Q: The target is queuosine biosynthesis protein QueD: MKLGLTTEFDAAHSLPGYQGKCACMHGHTYQVEMVVEGEVGEDGFVIDFYQLKKIIGATLQELDHSCLNDTLPNPTAESIALWIAERLKKEMETTSIKLYSLKLWEGKNKWVLID

The starting antibody Fv, numbered sequentially along each chain, is: VH: QITLKESGPTLVKPTQTLTLTCTFSGFSLSDDDIGASWIRQPPGKALEWLASIELDYENGNNPSLKSRLTVTKDTSKNQVVLTMTNMDPVDTATYYCARDLHEQWFDPFFAVWGQGTLVTVSS VL: DIQMTQSPSSLSTSVGDRVTITCRASQGILKFFAWYQQKPGKAPKLLIYAASKRASGVASRFSGSGSGTDFTFTISSLQPEDVATYFCQQDFGRGATFGQGTKLEIK

Predicted structure:
């Protein structure tokens, strides 16, 4: 069975190697959709949504209200999404759930999907 | 420099309702803030979480207390208020309010504590 | 409801000794876990959060480790001012639960 959550974080970045004005810091709101998969337990739950929100929140808290260049050498949407997915997979290693997919929006129209 | 202070009665009779107030200093509560949680400690015993305000979810009350608890937030007074009905001598404890340093509800720790107030329940 | 079982309940040891306290959760809680110090008549003080991160201003002799169900708190070299009761806490479920405490004394 699959469970999904969406949430957001705000962060700033500059893209290395871009000529001229790209050295300026740019702020963005990133929307994240996390889908996890697991089996329904004897209590009738795969996992409590409260707990699921804490898992993604702990990872996103490291990025929220920060400069992404301090965490990632080239903070493209692709590299941000990969970083989030790898952290979530590591956190879930000792749980009954696994990451099924991660979608990251940059703005409202552009997205990266890891499945 | 967020500080918290508990205030309210120190002596309550059995069956009465306890009302405790947690007042914030060095910080202004907003409607979006998680406020503070209430935790008690009977003399010489373990800490027991009582209740928290959940902004995105249902209010969290310790289920063992059978809905005796109500927690409210009053941003105009910079306060979080605990109401506990039908007090019994076993409820004698030091009552604390506590919260995270950040406004995010998913942090797993209480970084800021009030000094605590001892509430004795006896006839 | 997630139960926290703390061991030992009391400990008496010498200044300079290494102190180890353990806590076990009744189910997996990842790293949503903290350690507190409480001195008589005082509110608890947060020492370790997220299982292993020291809170601001906490001495480097205090450390934590573990994830999932088994957690360890260590004082690398006991100091006289470390006499206190120590509590573990989880906040992965709906509502925090605390261990029963470990009373630490110096011989």

A: Every structure and binding outcome here is computed by a model, not measured.

Q: With H: and L: marking the binder's heavy and light chains, and target residues unprefixed, is H:Trp105Glu with L:Asp91Leu an upgrade?

A: No, a large predicted downgrade, so the starting design remains the template, the best so far. In it, H:Trp105 rests against Lys53, and L:Asp91 holds Lys54 through a salt bridge and a backbone hydrogen bond. The variant gives up both the ring and that charge pair, and has no reliable bound pose. Either loss could be responsible.

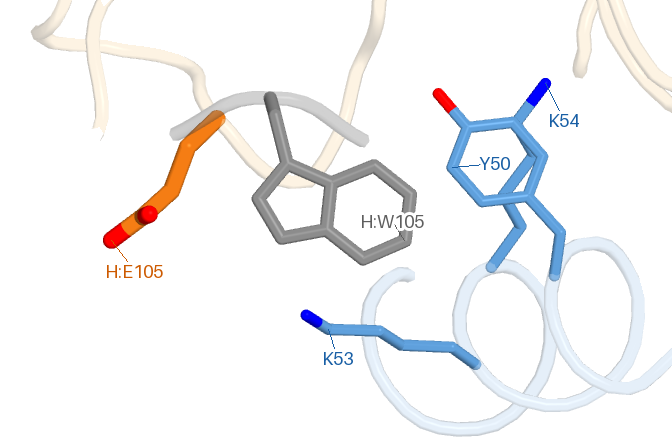
H:Trp105Glu near Tyr50, Lys53 and Lys54, with the old side chain gray, the new one orange and target residues blue. These views use one predicted model apiece and draw its polar contacts as dashes; some don't hold up in repeat predictions, and the text doesn't count them.

Q: Should the L:Phe92Leu variant be considered a downgrade from the template?

A: Yes, a severe one in the prediction. L:Phe92 lies against Gln51 and Ile55 on a target helix, and with leucine no dependable pose emerges. Leucine is also hydrophobic, so the site probably needs the ring's size or flat face.

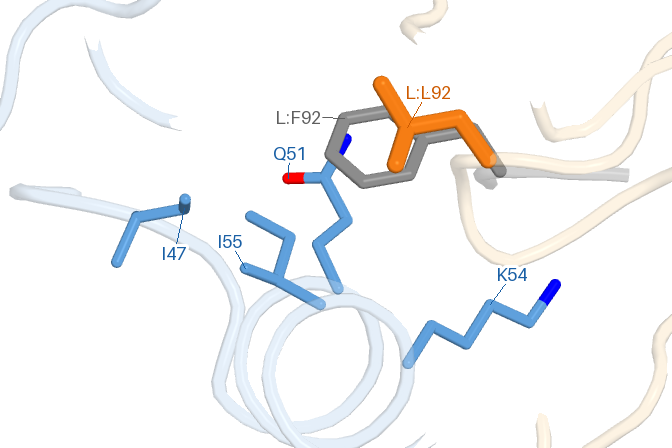
L:Phe92Leu beside Ile47, Gln51, Lys54 and Ile55.

Q: Would swapping the template for L:Phe92Ile with L:Arg94Thr improve the binder?

A: No, a major setback is expected. Isoleucine removes the ring from Gln51 and Ile55, while threonine lacks the charge and reach that let L:Arg94 pair with Asp48 and lean on Tyr50. The antibody cannot be placed with confidence, and neither replacement can be singled out.

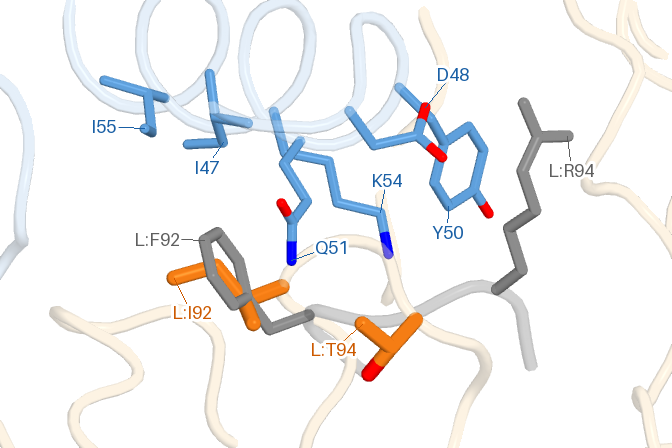
L:Phe92Ile and L:Arg94Thr with Asp48, Tyr50, Gln51 and Ile55.

Q: How do L:Phe32Leu and L:Phe92His together affect affinity?

A: Predicted affinity decreases sharply. L:Phe32 covers Lys54, Ile55 and Ala58, sharing Ile55 with L:Phe92. A smaller aliphatic side chain and a more polar ring may cover this patch poorly, though the variant's pose is too uncertain to show it.

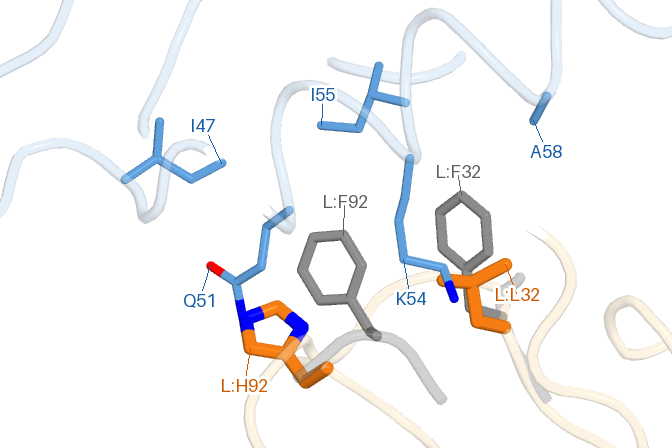
L:Phe32Leu and L:Phe92His laid onto the template's pose, near Gln51, Lys54, Ile55 and Ala58.

Q: In which direction does H:His102Asp shift affinity?

A: Neither; computed affinity is about the same, and the template stays. The histidine only grazes Gln61, and the aspartate has no lasting contact. Elsewhere, H:Asp107 gains a backbone hydrogen bond to Lys54, while H:Phe106 leaves Gly57 and L:Leu30 leaves Thr95, changes that may cancel out.

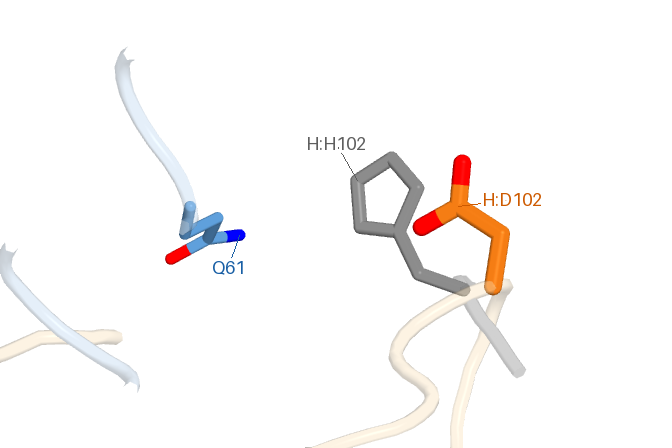
H:His102Asp next to Gln61.

Q: Tighter or looser binding after H:Phe106Thr with L:Phe92Val?

A: Much looser, as modelled. H:Phe106 spans Lys54, Gly57 and Gln61 along the helix, and L:Phe92 meets Gln51 and Ile55. Short, branched side chains probably cannot fill the space these rings leave, and no convincing complex is predicted.

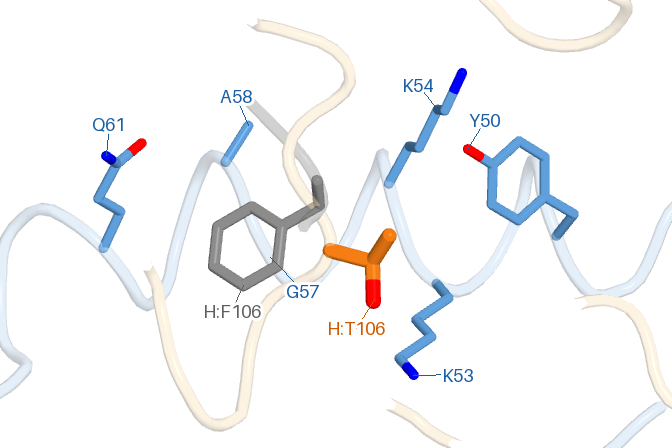
H:Phe106Thr facing Lys54, Gly57, Ala58 and Gln61.

Q: Is H:Gln104His with L:Asp91Trp an upgrade?

A: No, the prediction is a steep downgrade. The template's H:Gln104 hydrogen-bonds to Asp64, and L:Asp91 pairs with Lys54. A bulky, neutral tryptophan cannot keep that salt bridge, but without a trustworthy pose, the histidine's share of the loss is unclear.

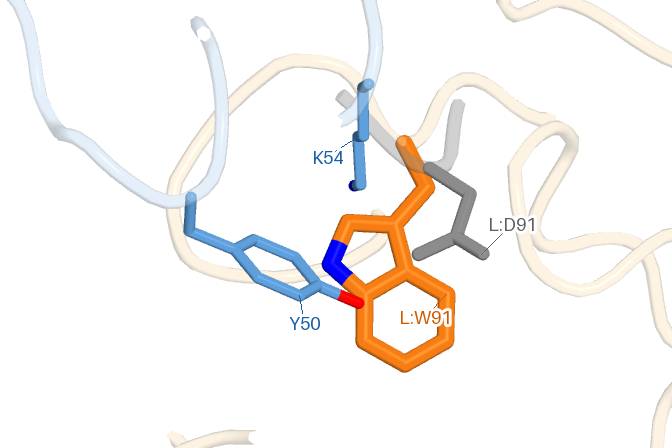
L:Asp91Trp beside Tyr50 and Lys54.

Q: Should H:Trp105Phe with L:Phe92Tyr count as a downgrade?

A: No, it is a predicted upgrade, and both replacements enter the template. H:Phe105 loses the tryptophan's contact with Lys53 and finds no stable substitute, while L:Tyr92 keeps Gln51 but not Ile55. Tyrosine preserves the six-membered ring this site seems to prefer, yet the contacts do not explain the gain, and neither replacement can take sole credit.

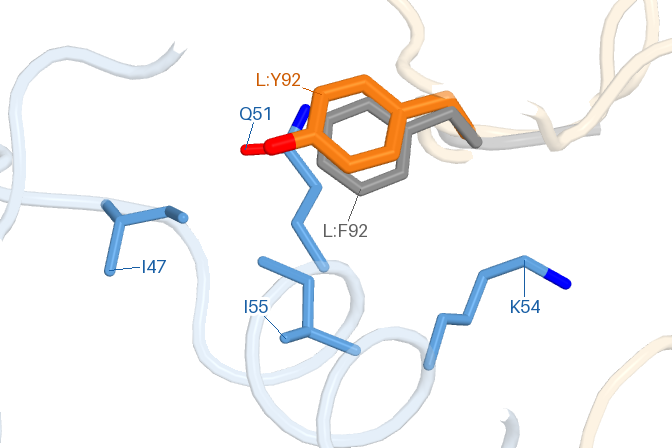
L:Phe92Tyr among Ile47, Gln51, Lys54 and Ile55.

Q: Would moving to the H:Pro108Gly variant improve the binder?

A: Yes, an improvement is predicted, and it becomes the template. Proline only brushes Tyr50 and Lys54, and glycine makes no persistent contact, but the pose shifts. H:Gln104 gains a hydrogen bond to the backbone of Glu8, on a target strand, and L:Tyr92 settles against Lys54, while L:Leu30 loses Thr95. Exchanging rigid proline for flexible glycine may let the CDR-H3 loop sit more comfortably.

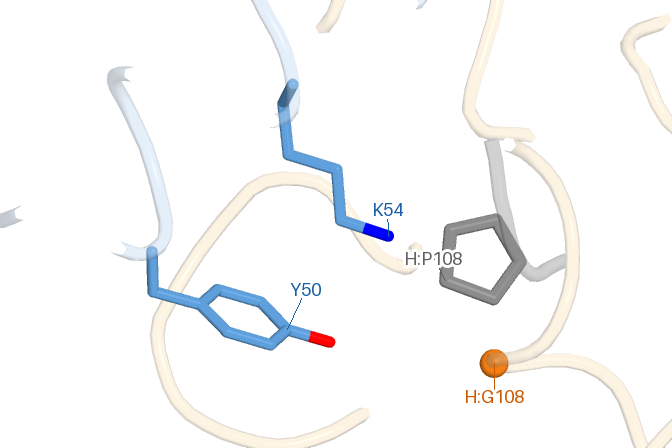
H:Pro108Gly near Tyr50 and Lys54.

Q: What is the effect of L:Phe32Arg on affinity?

A: Modelled affinity decreases greatly. Phenylalanine sits against Lys54 and Ala58, whereas arginine merely skims them and Gln61. The hydrogen bond from L:Asp91 to Tyr50 also goes, as does the contact of L:Tyr92 with Lys54. Lost nonpolar packing is a likely cause, perhaps compounded by a positive charge beside the lysine.

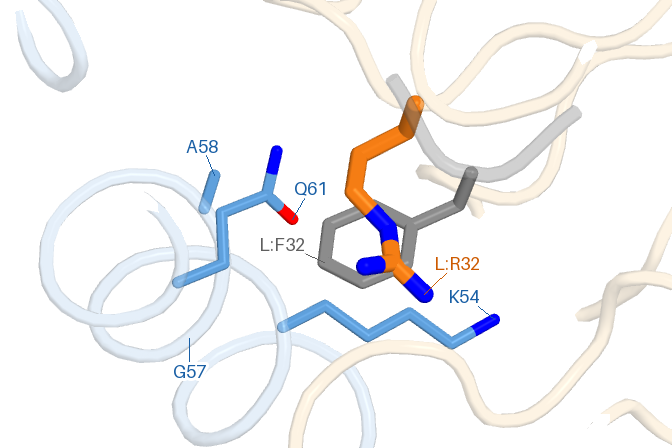
L:Phe32Arg with Lys54, Gly57, Ala58 and Gln61.

Q: Which way does H:Gln104Asn move affinity?

A: Neither way; it is expected to be roughly unchanged, so the template keeps glutamine. The shorter amide hydrogen-bonds to Asp64 instead of the Glu8 backbone, and H:Tyr57 comes away from Tyr50. One polar partner appears to compensate for the other.

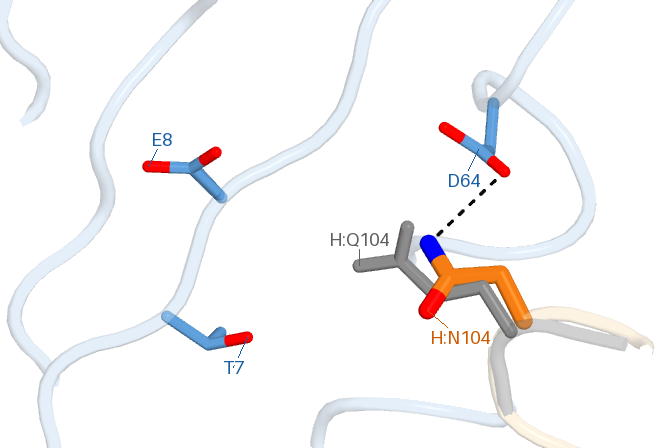
H:Gln104Asn near Thr7, Glu8 and Asp64.

Q: Is binding tighter or looser after L:Asp91Tyr?

A: Looser, by prediction. Tyrosine retains the backbone hydrogen bond to Lys54 but loses the aspartate's salt bridge to that lysine and its hydrogen bond to Tyr50. As the only replacement here, it suggests that the small acidic side chain itself matters.

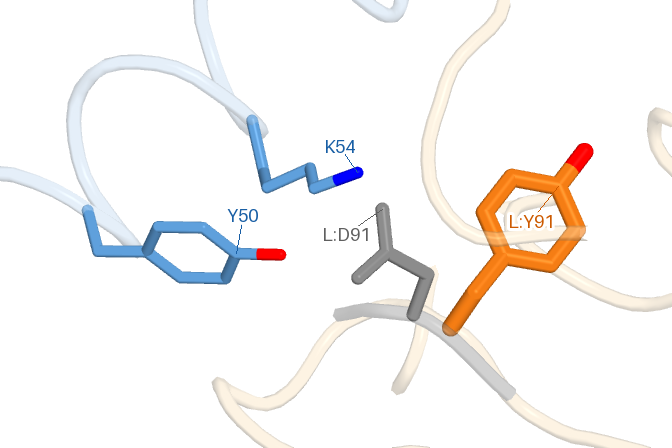
L:Asp91Tyr next to Tyr50 and Lys54.

Q: Is H:Phe105Leu an upgrade?

A: No, a large computed downgrade. In the current template's pose, H:Phe105 nestles against Gly57, Leu60, Gln61 and Asp64, while the leucine variant has no credible placement. Glycine leaves room on a helix surface, and a flat ring may fill it better than a branched chain.

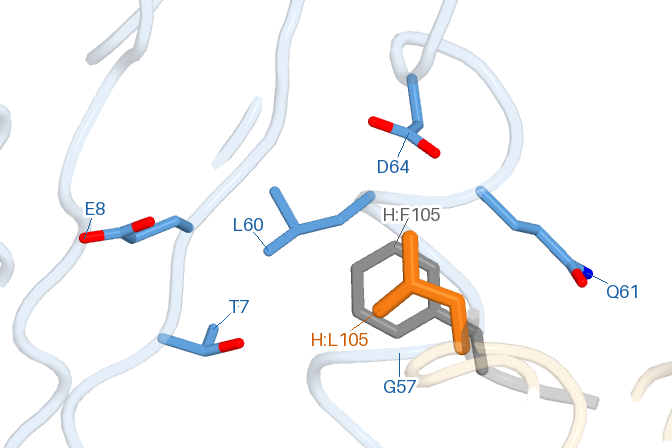
H:Phe105Leu facing Gly57, Leu60, Gln61 and Asp64.

Q: Should L:Phe32Ala with L:Arg94Phe be regarded as a downgrade?

A: Yes, it is predicted to be one. L:Ala32 hardly reaches Lys54 and loses the ring's contact with Ala58. L:Phe94 still touches Asp48 but cannot form arginine's salt bridge. Both the lost packing and the lost charge could contribute.

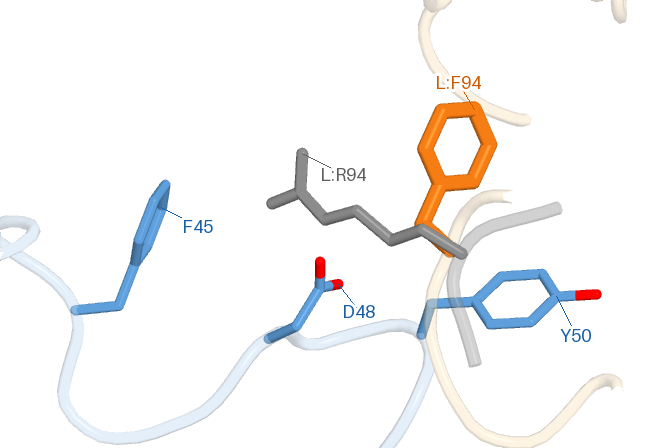
L:Arg94Phe near Phe45, Asp48 and Tyr50.

Q: Would trading the template for H:Phe105Met with L:Asp91Val be an improvement?

A: No, a serious setback in the model. Flexible methionine replaces the ring lying against Gly57, Leu60, Gln61 and Asp64, and valine cannot reproduce the aspartate's polar side-chain bonds to Tyr50 and Lys54. No reliable pose remains, and either change might account for that.

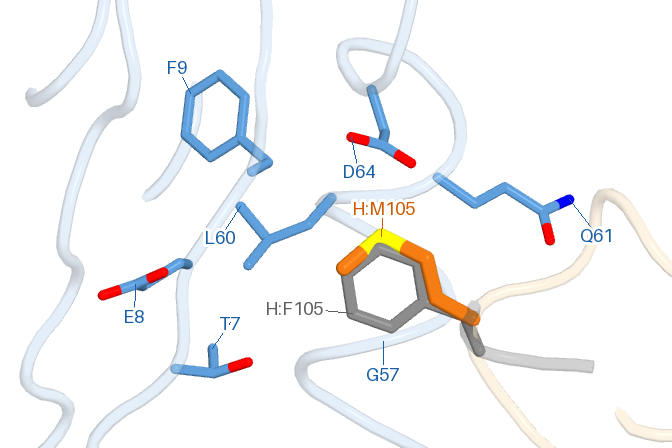
H:Phe105Met with Phe9, Gly57, Leu60, Gln61 and Asp64.

Q: What do H:Gln104Lys and L:Gly93Ile together do to affinity?

A: Predicted affinity increases, and both join the template. H:Lys104 keeps the hydrogen bond to the Glu8 backbone and adds packing and a salt bridge with Asp64. L:Ile93, like the glycine, is only marginally in contact with Tyr50 and Gln51, but neighboring L:Tyr92 gains a hydrogen bond to Gln51 and contact with Ile55. H:Tyr57 loses Tyr50. A long, positive side chain serving both partners is a plausible explanation, though the isoleucine may help indirectly.

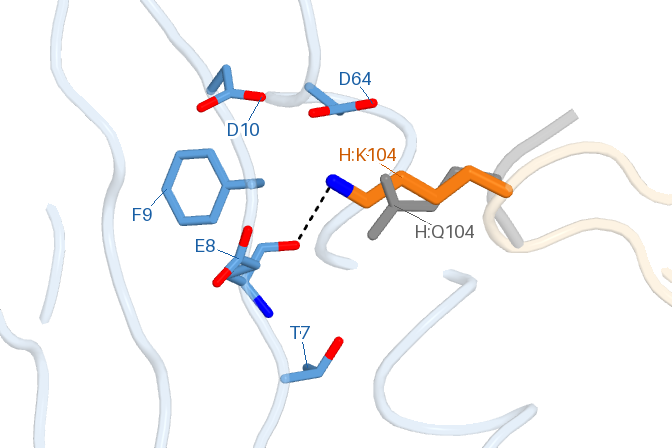
H:Gln104Lys beside Thr7, Glu8, Phe9, Asp10 and Asp64.

Q: Which design comes out best overall?

A: The one carrying H:Gln104Lys, H:Trp105Phe, H:Pro108Gly, L:Phe92Tyr and L:Gly93Ile. It is predicted to be far better than the start, with moderate confidence in its interface. Its sequence is: VH: QITLKESGPTLVKPTQTLTLTCTFSGFSLSDDDIGASWIRQPPGKALEWLASIELDYENGNNPSLKSRLTVTKDTSKNQVVLTMTNMDPVDTATYYCARDLHEKFFDGFFAVWGQGTLVTVSS VL: DIQMTQSPSSLSTSVGDRVTITCRASQGILKFFAWYQQKPGKAPKLLIYAASKRASGVASRFSGSGSGTDFTFTISSLQPEDVATYFCQQDYIRGATFGQGTKLEIK

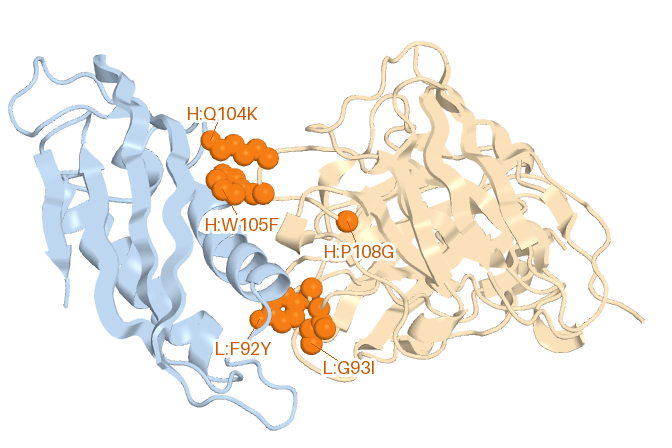
The whole final complex, with the target pale blue, the binder pale orange and side chains that differ from the start as orange spheres.

Q: What does this target want from a binder?

A: The predictions favor aromatic rings along the helix from Tyr50 to Gln61: L:Tyr92 at Gln51, Lys54 and Ile55, L:Phe32 at Lys54 and Ala58, and H:Phe105 around Gly57 and Leu60. H:Phe106 adds contact at Gln61, though no variant isolates its contribution.

Around these rings they favor complementary charges, most clearly L:Asp91 against Lys54. L:Arg94 pairs with Asp48 and H:Lys104 with Asp64, while H:Glu58 and H:Asp107, neither of them varied, pair with Lys53. Glycine is preferred over proline at H:108, probably for loop flexibility.

They disfavor aliphatic substitutes for the rings at L:92 and H:105, arginine at L:32 and loss of the acid at L:91. Shrinking L:Phe32 or neutralizing L:Arg94 also looks unfavorable, though that evidence comes only from paired replacements.